# Editing a nanobody against a tellurite resistance protein

The target is a tellurite resistance protein from Myxococcota.

Target sequence: MDVLPETVREVRATPVFDEITLPKGLRQSHRTRADTWGRIEVLEGRLRYVILEPEREEHELTPGAPGVITPGAAHEVVPLGPVRFRVVFLRAE

Starting nanobody, numbered sequentially along the chain: QVQLVETGGGLVQPGGSLRLSCTASGFSISDYLMTWYRQAPGKQRELVAVISANGDSANYTDSVRGRFTISRDNTKNMVYLQMNSLKPEDTAVYYCNVLFDDSWGQGTQVTVSS

Here is the predicted structure of the unmutated complex.
Amino acid sequence: MDVLPETVREVRATPVFDEITLPKGLRQSHRTRADTWGRIEVLEGRLRYVILEPEREEHELTPGAPGVITPGAAHEVVPLGPVRFRVVFLRAE
Amino acid sequence: QVQLVETGGGLVQPGGSLRLSCTASGFSISDYLMTWYRQAPGKQRELVAVISANGDSANYTDSVRGRFTISRDNTKNMVYLQMNSLKPEDTAVYYCNVLFDDSWGQGTQVTVSS
Repeated sequence: MDVLPETVREVRATPVFDEITLPKGLRQSHRTRADTWGRIEVLEGRLRYVILEPEREEHELTPGAPGVITPGAAHEVVPLGPVRFRVVFLRAE
Repeated sequence: QVQLVETGGGLVQPGGSLRLSCTASGFSISDYLMTWYRQAPGKQRELVAVISANGDSANYTDSVRGRFTISRDNTKNMVYLQMNSLKPEDTAVYYCNVLFDDSWGQGTQVTVSS
């Protein structure tokens, strides 16, 4: 899992999702835009974060153990039971 | 150049229907969750619908569930919003986008008025 560059700044955040309100397509392979980083912030519970590129990685995200979304990399997120989380988007400059 | 162009808006009576189209150019939509947002005057832009990359699942905000249907055609690089049983509260500029992107096109105006 990559480390967020020090040169990126937060541009927005999603609403808080739970295991019911999470957009269903996030459980399947998808991408974010090529110029945008993400930080997956778990507020409660556990979330499986799967990075599909360049090589498959699996991470369990919890409060205090955020995920990092690399721009343009295919990934998916899967609740491991009751969860509350959000995604913060960051861009250079 | 990445572009998303929304079309199909117009003036319609309450209870009417419209179908919005979104044409993407400069990239393939097939790997992305696609969305429709709307913005009424003086309000914040709100999420209306999200569709999975392959089109097999969708999410809707409560106020449109059962009335609106998001769909996509990845071979044509297009996204659609079928809007049925329209209400005055649906009056807004409608935008399509990649989920979690904050670059917006011109949108298409939908006006529901008797």

All structures and binding outcomes here are computed predictions, not assay measurements.

## 1. p.Leu33Phe and p.Ser52Thr

What would you expect if the binder received p.Leu33Phe in CDR1 and p.Ser52Thr in CDR2? Expect weaker binding, likely. Both edits add bulk, but neither this mutant nor the starting design can be placed reliably on the target, so no contact explains the drop. The starting design remains the running best.

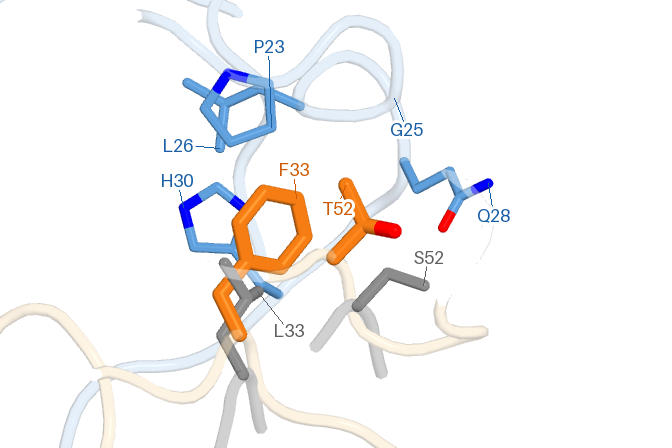
The p.Leu33Phe and p.Ser52Thr edits, with old side chains gray, new ones orange, and target residues including Gly25, Leu26 and His30 blue. Here and below, any dashes link polar atoms that lie close in one sampled model; the text goes by what most predictions agree on, which may be fewer bonds.

## 2. p.Phe100Tyr

How does p.Phe100Tyr, in CDR3, fare against the running best? It is predicted to fare worse. Tyrosine adds only a hydroxyl to the ring, but with the binding arrangement still uncertain, the cause is unclear.

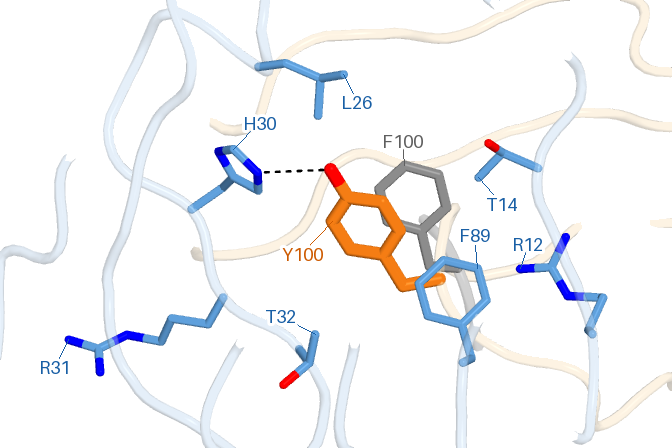
The p.Phe100Tyr edit with target Arg12, Thr14 and Phe89.

## 3. p.Asp102Gln

What verdict would you give p.Asp102Gln? Unfavourable; predicted binding goes down. CDR3 loses a negative charge, although the model is too unsettled to identify a lost partner.

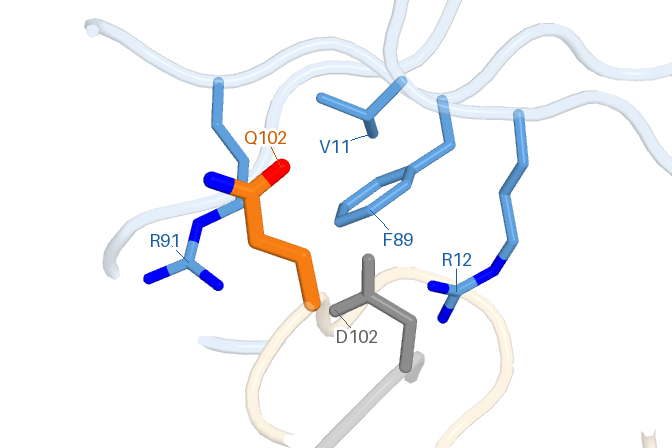
The p.Asp102Gln edit with target Arg12, Phe89 and Arg91.

## 4. p.Ser52Phe and p.Phe100Val

Do p.Ser52Phe and p.Phe100Val together bring stronger binding? No, computed binding weakens. CDR2 gains an aromatic ring while CDR3 loses one. No dependable complex emerges, and neither edit can be blamed alone.

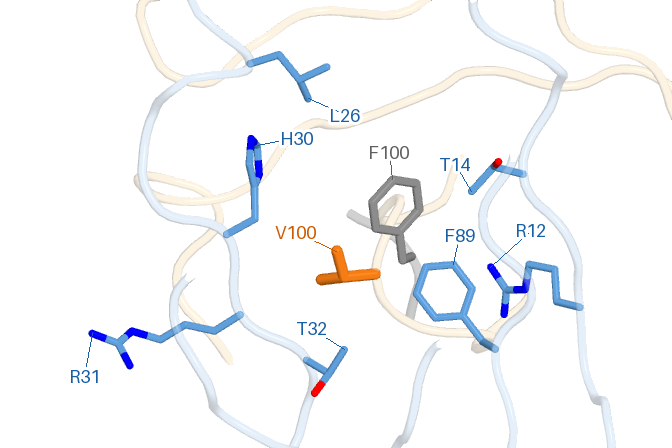
The p.Phe100Val edit with target Arg12, Thr14 and Phe89.

## 5. p.Tyr32Met

How would you evaluate p.Tyr32Met, in CDR1? It is predicted to outperform the running best, and takes its place. Where the Tyr32 design has no well-defined position, this mutant settles onto the target with Met32 against target Arg33. Flexible, unbranched methionine may fit along the arginine's hydrocarbon stem more easily than a rigid ring.

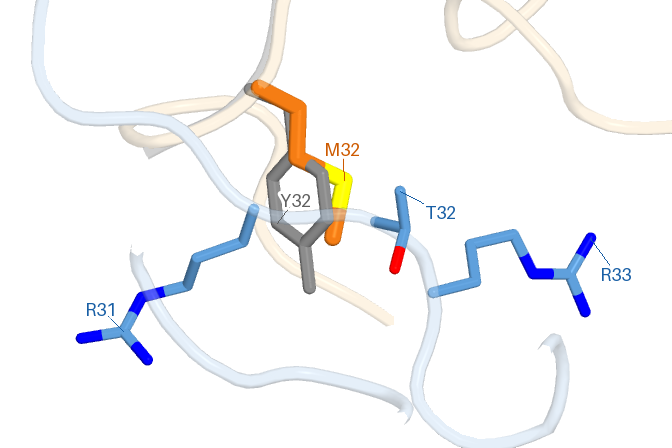
The p.Tyr32Met edit with target Arg31, Thr32 and Arg33.

## 6. p.Asp31Glu and p.Ser57Thr

What would you expect p.Asp31Glu and p.Ser57Thr to do to binding? Strengthen it, according to the prediction, so both carry forward.

In CDR1, Glu31 keeps what aspartate has with target Arg31: packing, a salt bridge and a hydrogen bond between backbones. In CDR2, Thr57 rests on target Lys24 as serine does. Elsewhere, binder Asp101 stops packing against target Arg33. Glutamate's reach or threonine's methyl might refine the fit, but the contacts do not explain the gain, and neither edit earns separate credit.

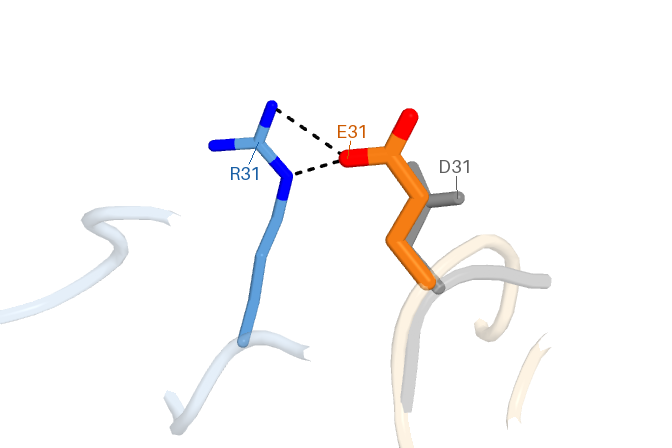
The p.Asp31Glu edit with target Arg31.

## 7. p.Met32Tyr

What would you expect if p.Met32Tyr restored the original residue? Expect weaker binding, likely. Tyr32 lies against target Arg31 and Thr32 instead of Arg33, while binder Phe100 gains contact with target Leu26 and binder Asp101 returns to target Arg33. These additions apparently do not compensate. Methionine is preferred in both backgrounds, and it stays.

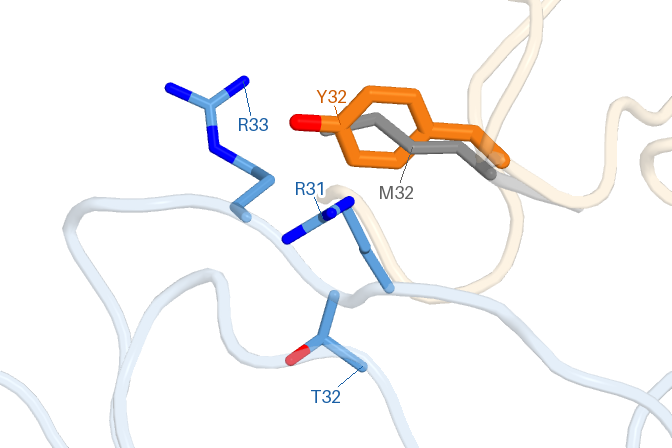
The p.Met32Tyr edit with target Arg31, Thr32 and Arg33.

## 8. p.Ala53Pro

How does p.Ala53Pro, in CDR2, compare with the running best? It fares worse in the model. Alanine only grazes target Ser29, whereas proline sits against target His30. Proline also restricts the backbone and removes its amide hydrogen, which may cost more than the new contact returns.

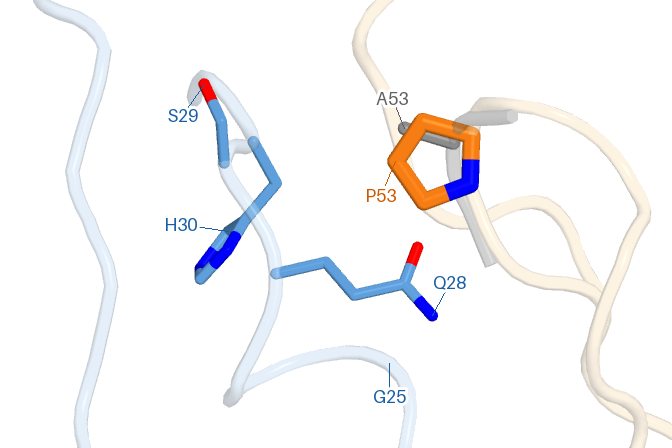
The p.Ala53Pro edit with target Ser29 and His30.

## 9. p.Leu33Phe and p.Thr57Tyr

What is your verdict on p.Leu33Phe combined with p.Thr57Tyr? Strongly unfavourable; predicted binding falls sharply. In the running best, Leu33 nestles against target Gly25, Leu26 and His30, and Thr57 meets target Lys24. With aromatic rings at both positions, the binder no longer docks convincingly. Crowding is plausible, but either edit or both could be responsible.

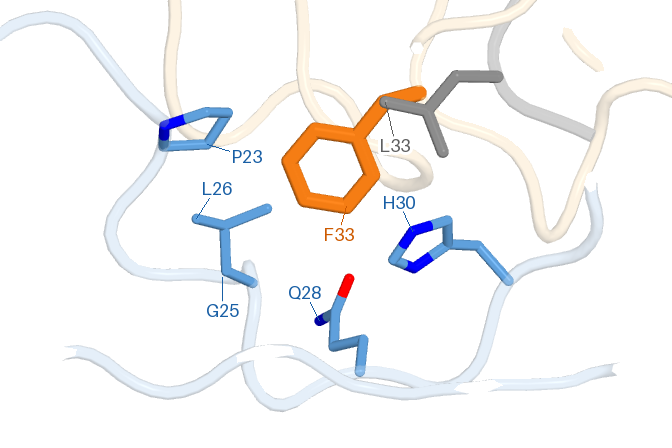
The p.Leu33Phe edit with target Gly25, Leu26 and His30.

## 10. p.Phe100Asn

Does p.Phe100Asn bring stronger binding than the running best? No, modelled binding weakens. Binder Phe100 lies against target Thr14, Phe17 and Phe89, and its backbone hydrogen-bonds to target Arg12. Asparagine retains only Thr14 and Phe89.

Elsewhere, binder Val2 meets target Arg33, binder Val50 replaces Leu99 against target Pro23, and the backbone of binder Asp101 bonds to target Arg12. Despite this rearrangement, a small polar amide probably suits the aromatic patch poorly.

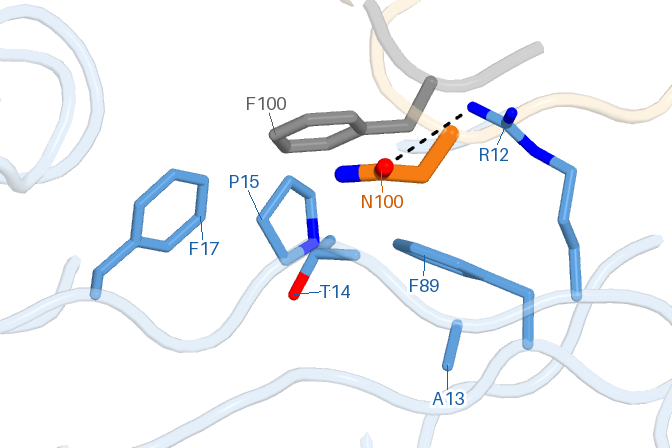
The p.Phe100Asn edit with target Arg12, Thr14, Phe17 and Phe89.

## 11. p.Ser52His

How would you assess p.Ser52His? It is predicted to underperform the running best by a wide margin. Ser52 just brushes target Gly25 and Gln28, yet histidine leaves the binder without a reliable placement. A light contact need not mean spare room. The earlier threonine and phenylalanine mutants also fit a preference for a small residue, though each carries another edit.

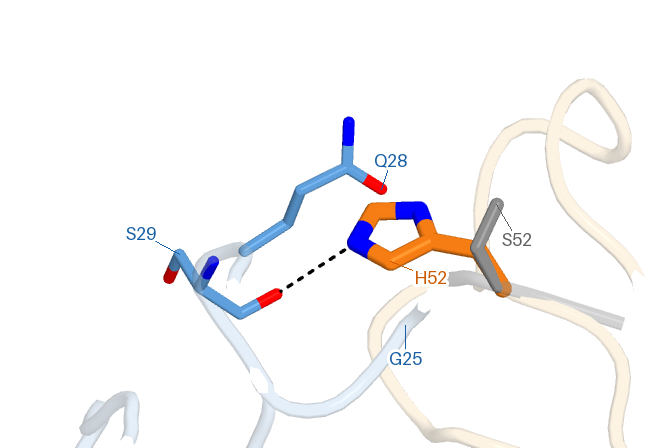
The p.Ser52His edit with target Gly25, Gln28 and Ser29.

## 12. p.Asn59Asp

What might p.Asn59Asp, in CDR2, do to binding, if anything? It is predicted to strengthen it, and this mutant becomes the running best. Asn59 lies against target Pro23 and Lys24 and hydrogen-bonds to the lysine's backbone. Aspartate preserves all of this and adds a salt bridge to the same lysine. The gain probably comes from adding a complementary charge with almost no change in shape.

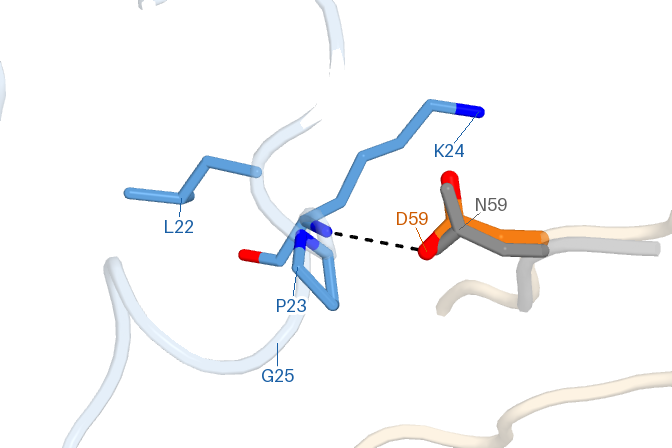
The p.Asn59Asp edit with target Pro23 and Lys24.

## 13. p.Leu33Val

What would you expect from applying p.Leu33Val? Expect weaker binding, likely. Valine still touches target Gly25, Leu26 and His30, and binder Leu99 gains contact with target Leu26, so the contacts alone do not explain the loss. Shorter and branched nearer the backbone, valine may fill the space less snugly.

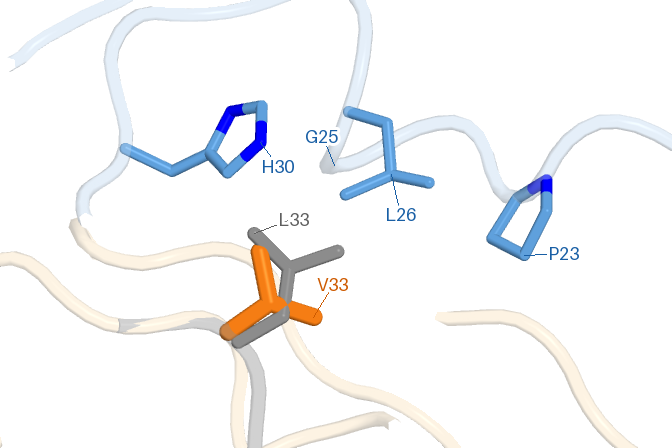
The p.Leu33Val edit with target Gly25, Leu26 and His30.

## 14. p.Phe100Leu

How does the p.Phe100Leu mutant fare? Worse than the running best, by prediction. Leucine keeps target Phe89 but trades target Thr14 and Phe17 for Thr32 and Val87, and loses the backbone bond to target Arg12. Binder Phe27, Val50 and Leu99 gain contacts with target Arg33, Pro23 and Leu26, respectively. Hydrophobicity alone seems insufficient here; the reach and flat face of phenylalanine may matter.

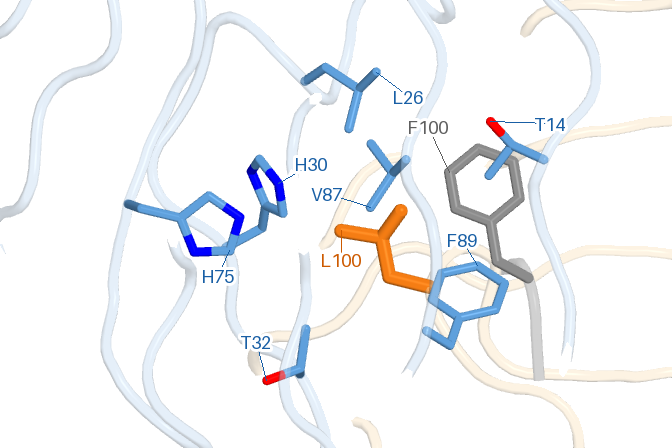
The p.Phe100Leu edit with target Thr32, Val87 and Phe89.

## 15. p.Asp59Gln

What verdict suits p.Asp59Gln? Unfavourable; computed binding goes down. Glutamine stays against target Pro23 and Lys24 and hydrogen-bonds to the target backbone at Leu22 and Lys24, but it cannot form the salt bridge. Binder Met32 also loses target Arg33, and binder Asp56 its hydrogen bond to target Gln28. Both neutral amides trail aspartate, suggesting that charge matters here.

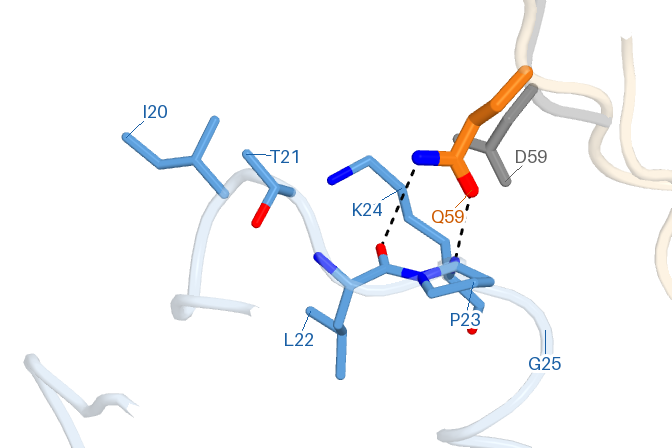
The p.Asp59Gln edit with target Leu22, Pro23 and Lys24.

## 16. p.Leu99Tyr

Does p.Leu99Tyr, in CDR3, bring stronger binding? No, predicted binding weakens. Leucine rests on target Pro23, while tyrosine gives that up and only skims target Arg12, Leu26 and Phe89. The larger, more polar side chain seems to exchange useful packing for glancing contacts.

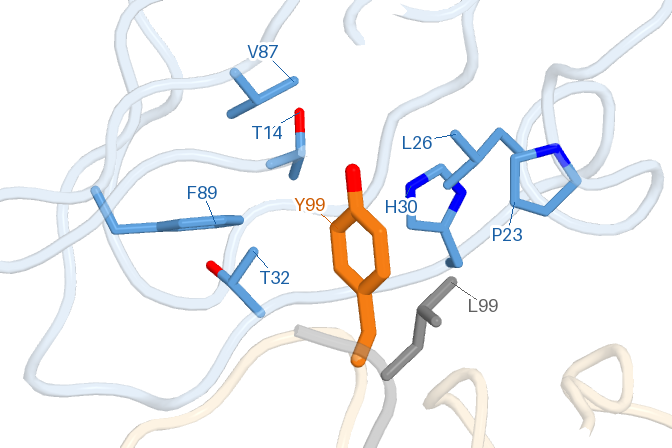
The p.Leu99Tyr edit with target Pro23, Leu26 and Phe89.

## 17. p.Leu33Gly

How would you evaluate p.Leu33Gly? It is predicted to fall far below the running best. Glycine removes the side chain that meets target Gly25, Leu26 and His30, and the complex becomes too uncertain to interpret. Lost hydrophobic packing and a looser CDR1 could both contribute, consistent with the milder loss for valine.

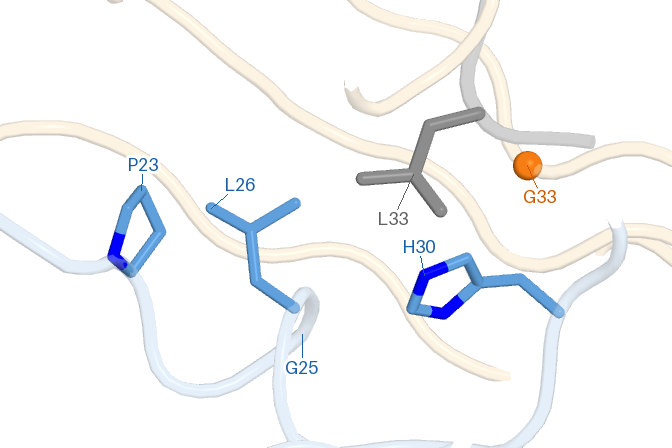
The p.Leu33Gly edit with target Gly25, Leu26 and His30.

## 18. p.Asp102Lys

What would you expect p.Asp102Lys to do to binding? Weaken it greatly, the prediction says. Binder Asp102 lies against target Arg12 and forms salt bridges with target Arg12 and Arg91. With lysine, no trustworthy binding arrangement remains, plausibly because attraction turns into repulsion. The earlier loss with neutral glutamine also points toward a negative charge here.

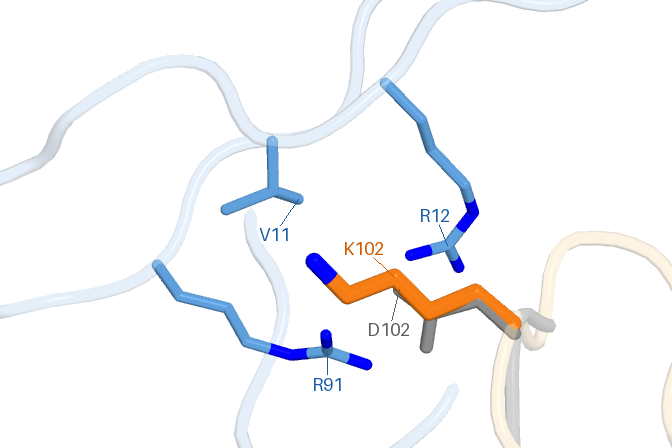
The p.Asp102Lys mutant laid onto the earlier design's pose, with target Val11, Arg12 and Arg91.

## What the predictions favor

The overall best design is: QVQLVETGGGLVQPGGSLRLSCTASGFSISEMLMTWYRQAPGKQRELVAVISANGDTADYTDSVRGRFTISRDNTKNMVYLQMNSLKPEDTAVYYCNVLFDDSWGQGTQVTVSS

It carries p.Asp31Glu, p.Tyr32Met, p.Ser57Thr and p.Asn59Asp. Its predicted binding is far better than the starting design's, although confidence in the modelled interface is only moderate.

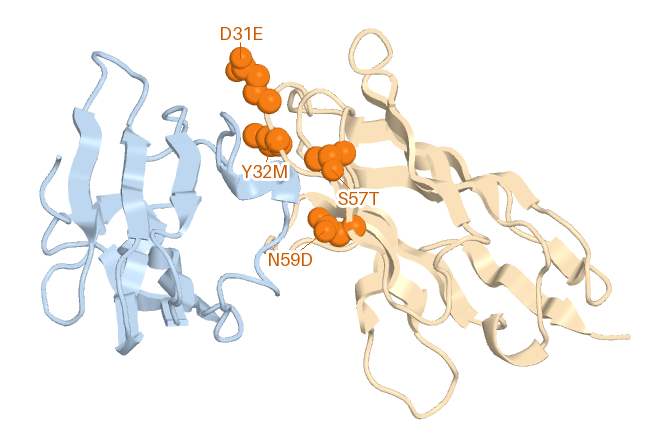
The whole final complex, with the target pale blue, the binder pale orange and side chains that differ from the start as orange spheres.

The predictions favor acidic binder residues facing the target's basic ones: Glu31 at target Arg31, Asp59 at target Lys24, and Asp101 and Asp102 at target Arg12 and Arg91. In the final model, binder Asp101 and Val2 also reach target Arg33, and binder Asp56 hydrogen-bonds to target Gln28, though no mutant tests these positions.

They also favor well-fitted hydrophobic side chains on the binder: flexible Met32 along target Arg33, medium-sized Leu33 against target Gly25, Leu26 and His30, Leu99 on target Pro23, and the plain aromatic ring of Phe100 against target Thr14, Phe17 and Phe89. Binder Thr57 rests on target Lys24, but its benefit cannot be separated from that of Glu31.

On the binder, the predictions discourage losing the negative charge at 59 or 102, shrinking Leu33, enlarging Ser52, replacing Phe100, and placing proline at 53 or tyrosine at 32 or 99. Phenylalanine at 33 also looks unpromising, although it appears only alongside other edits.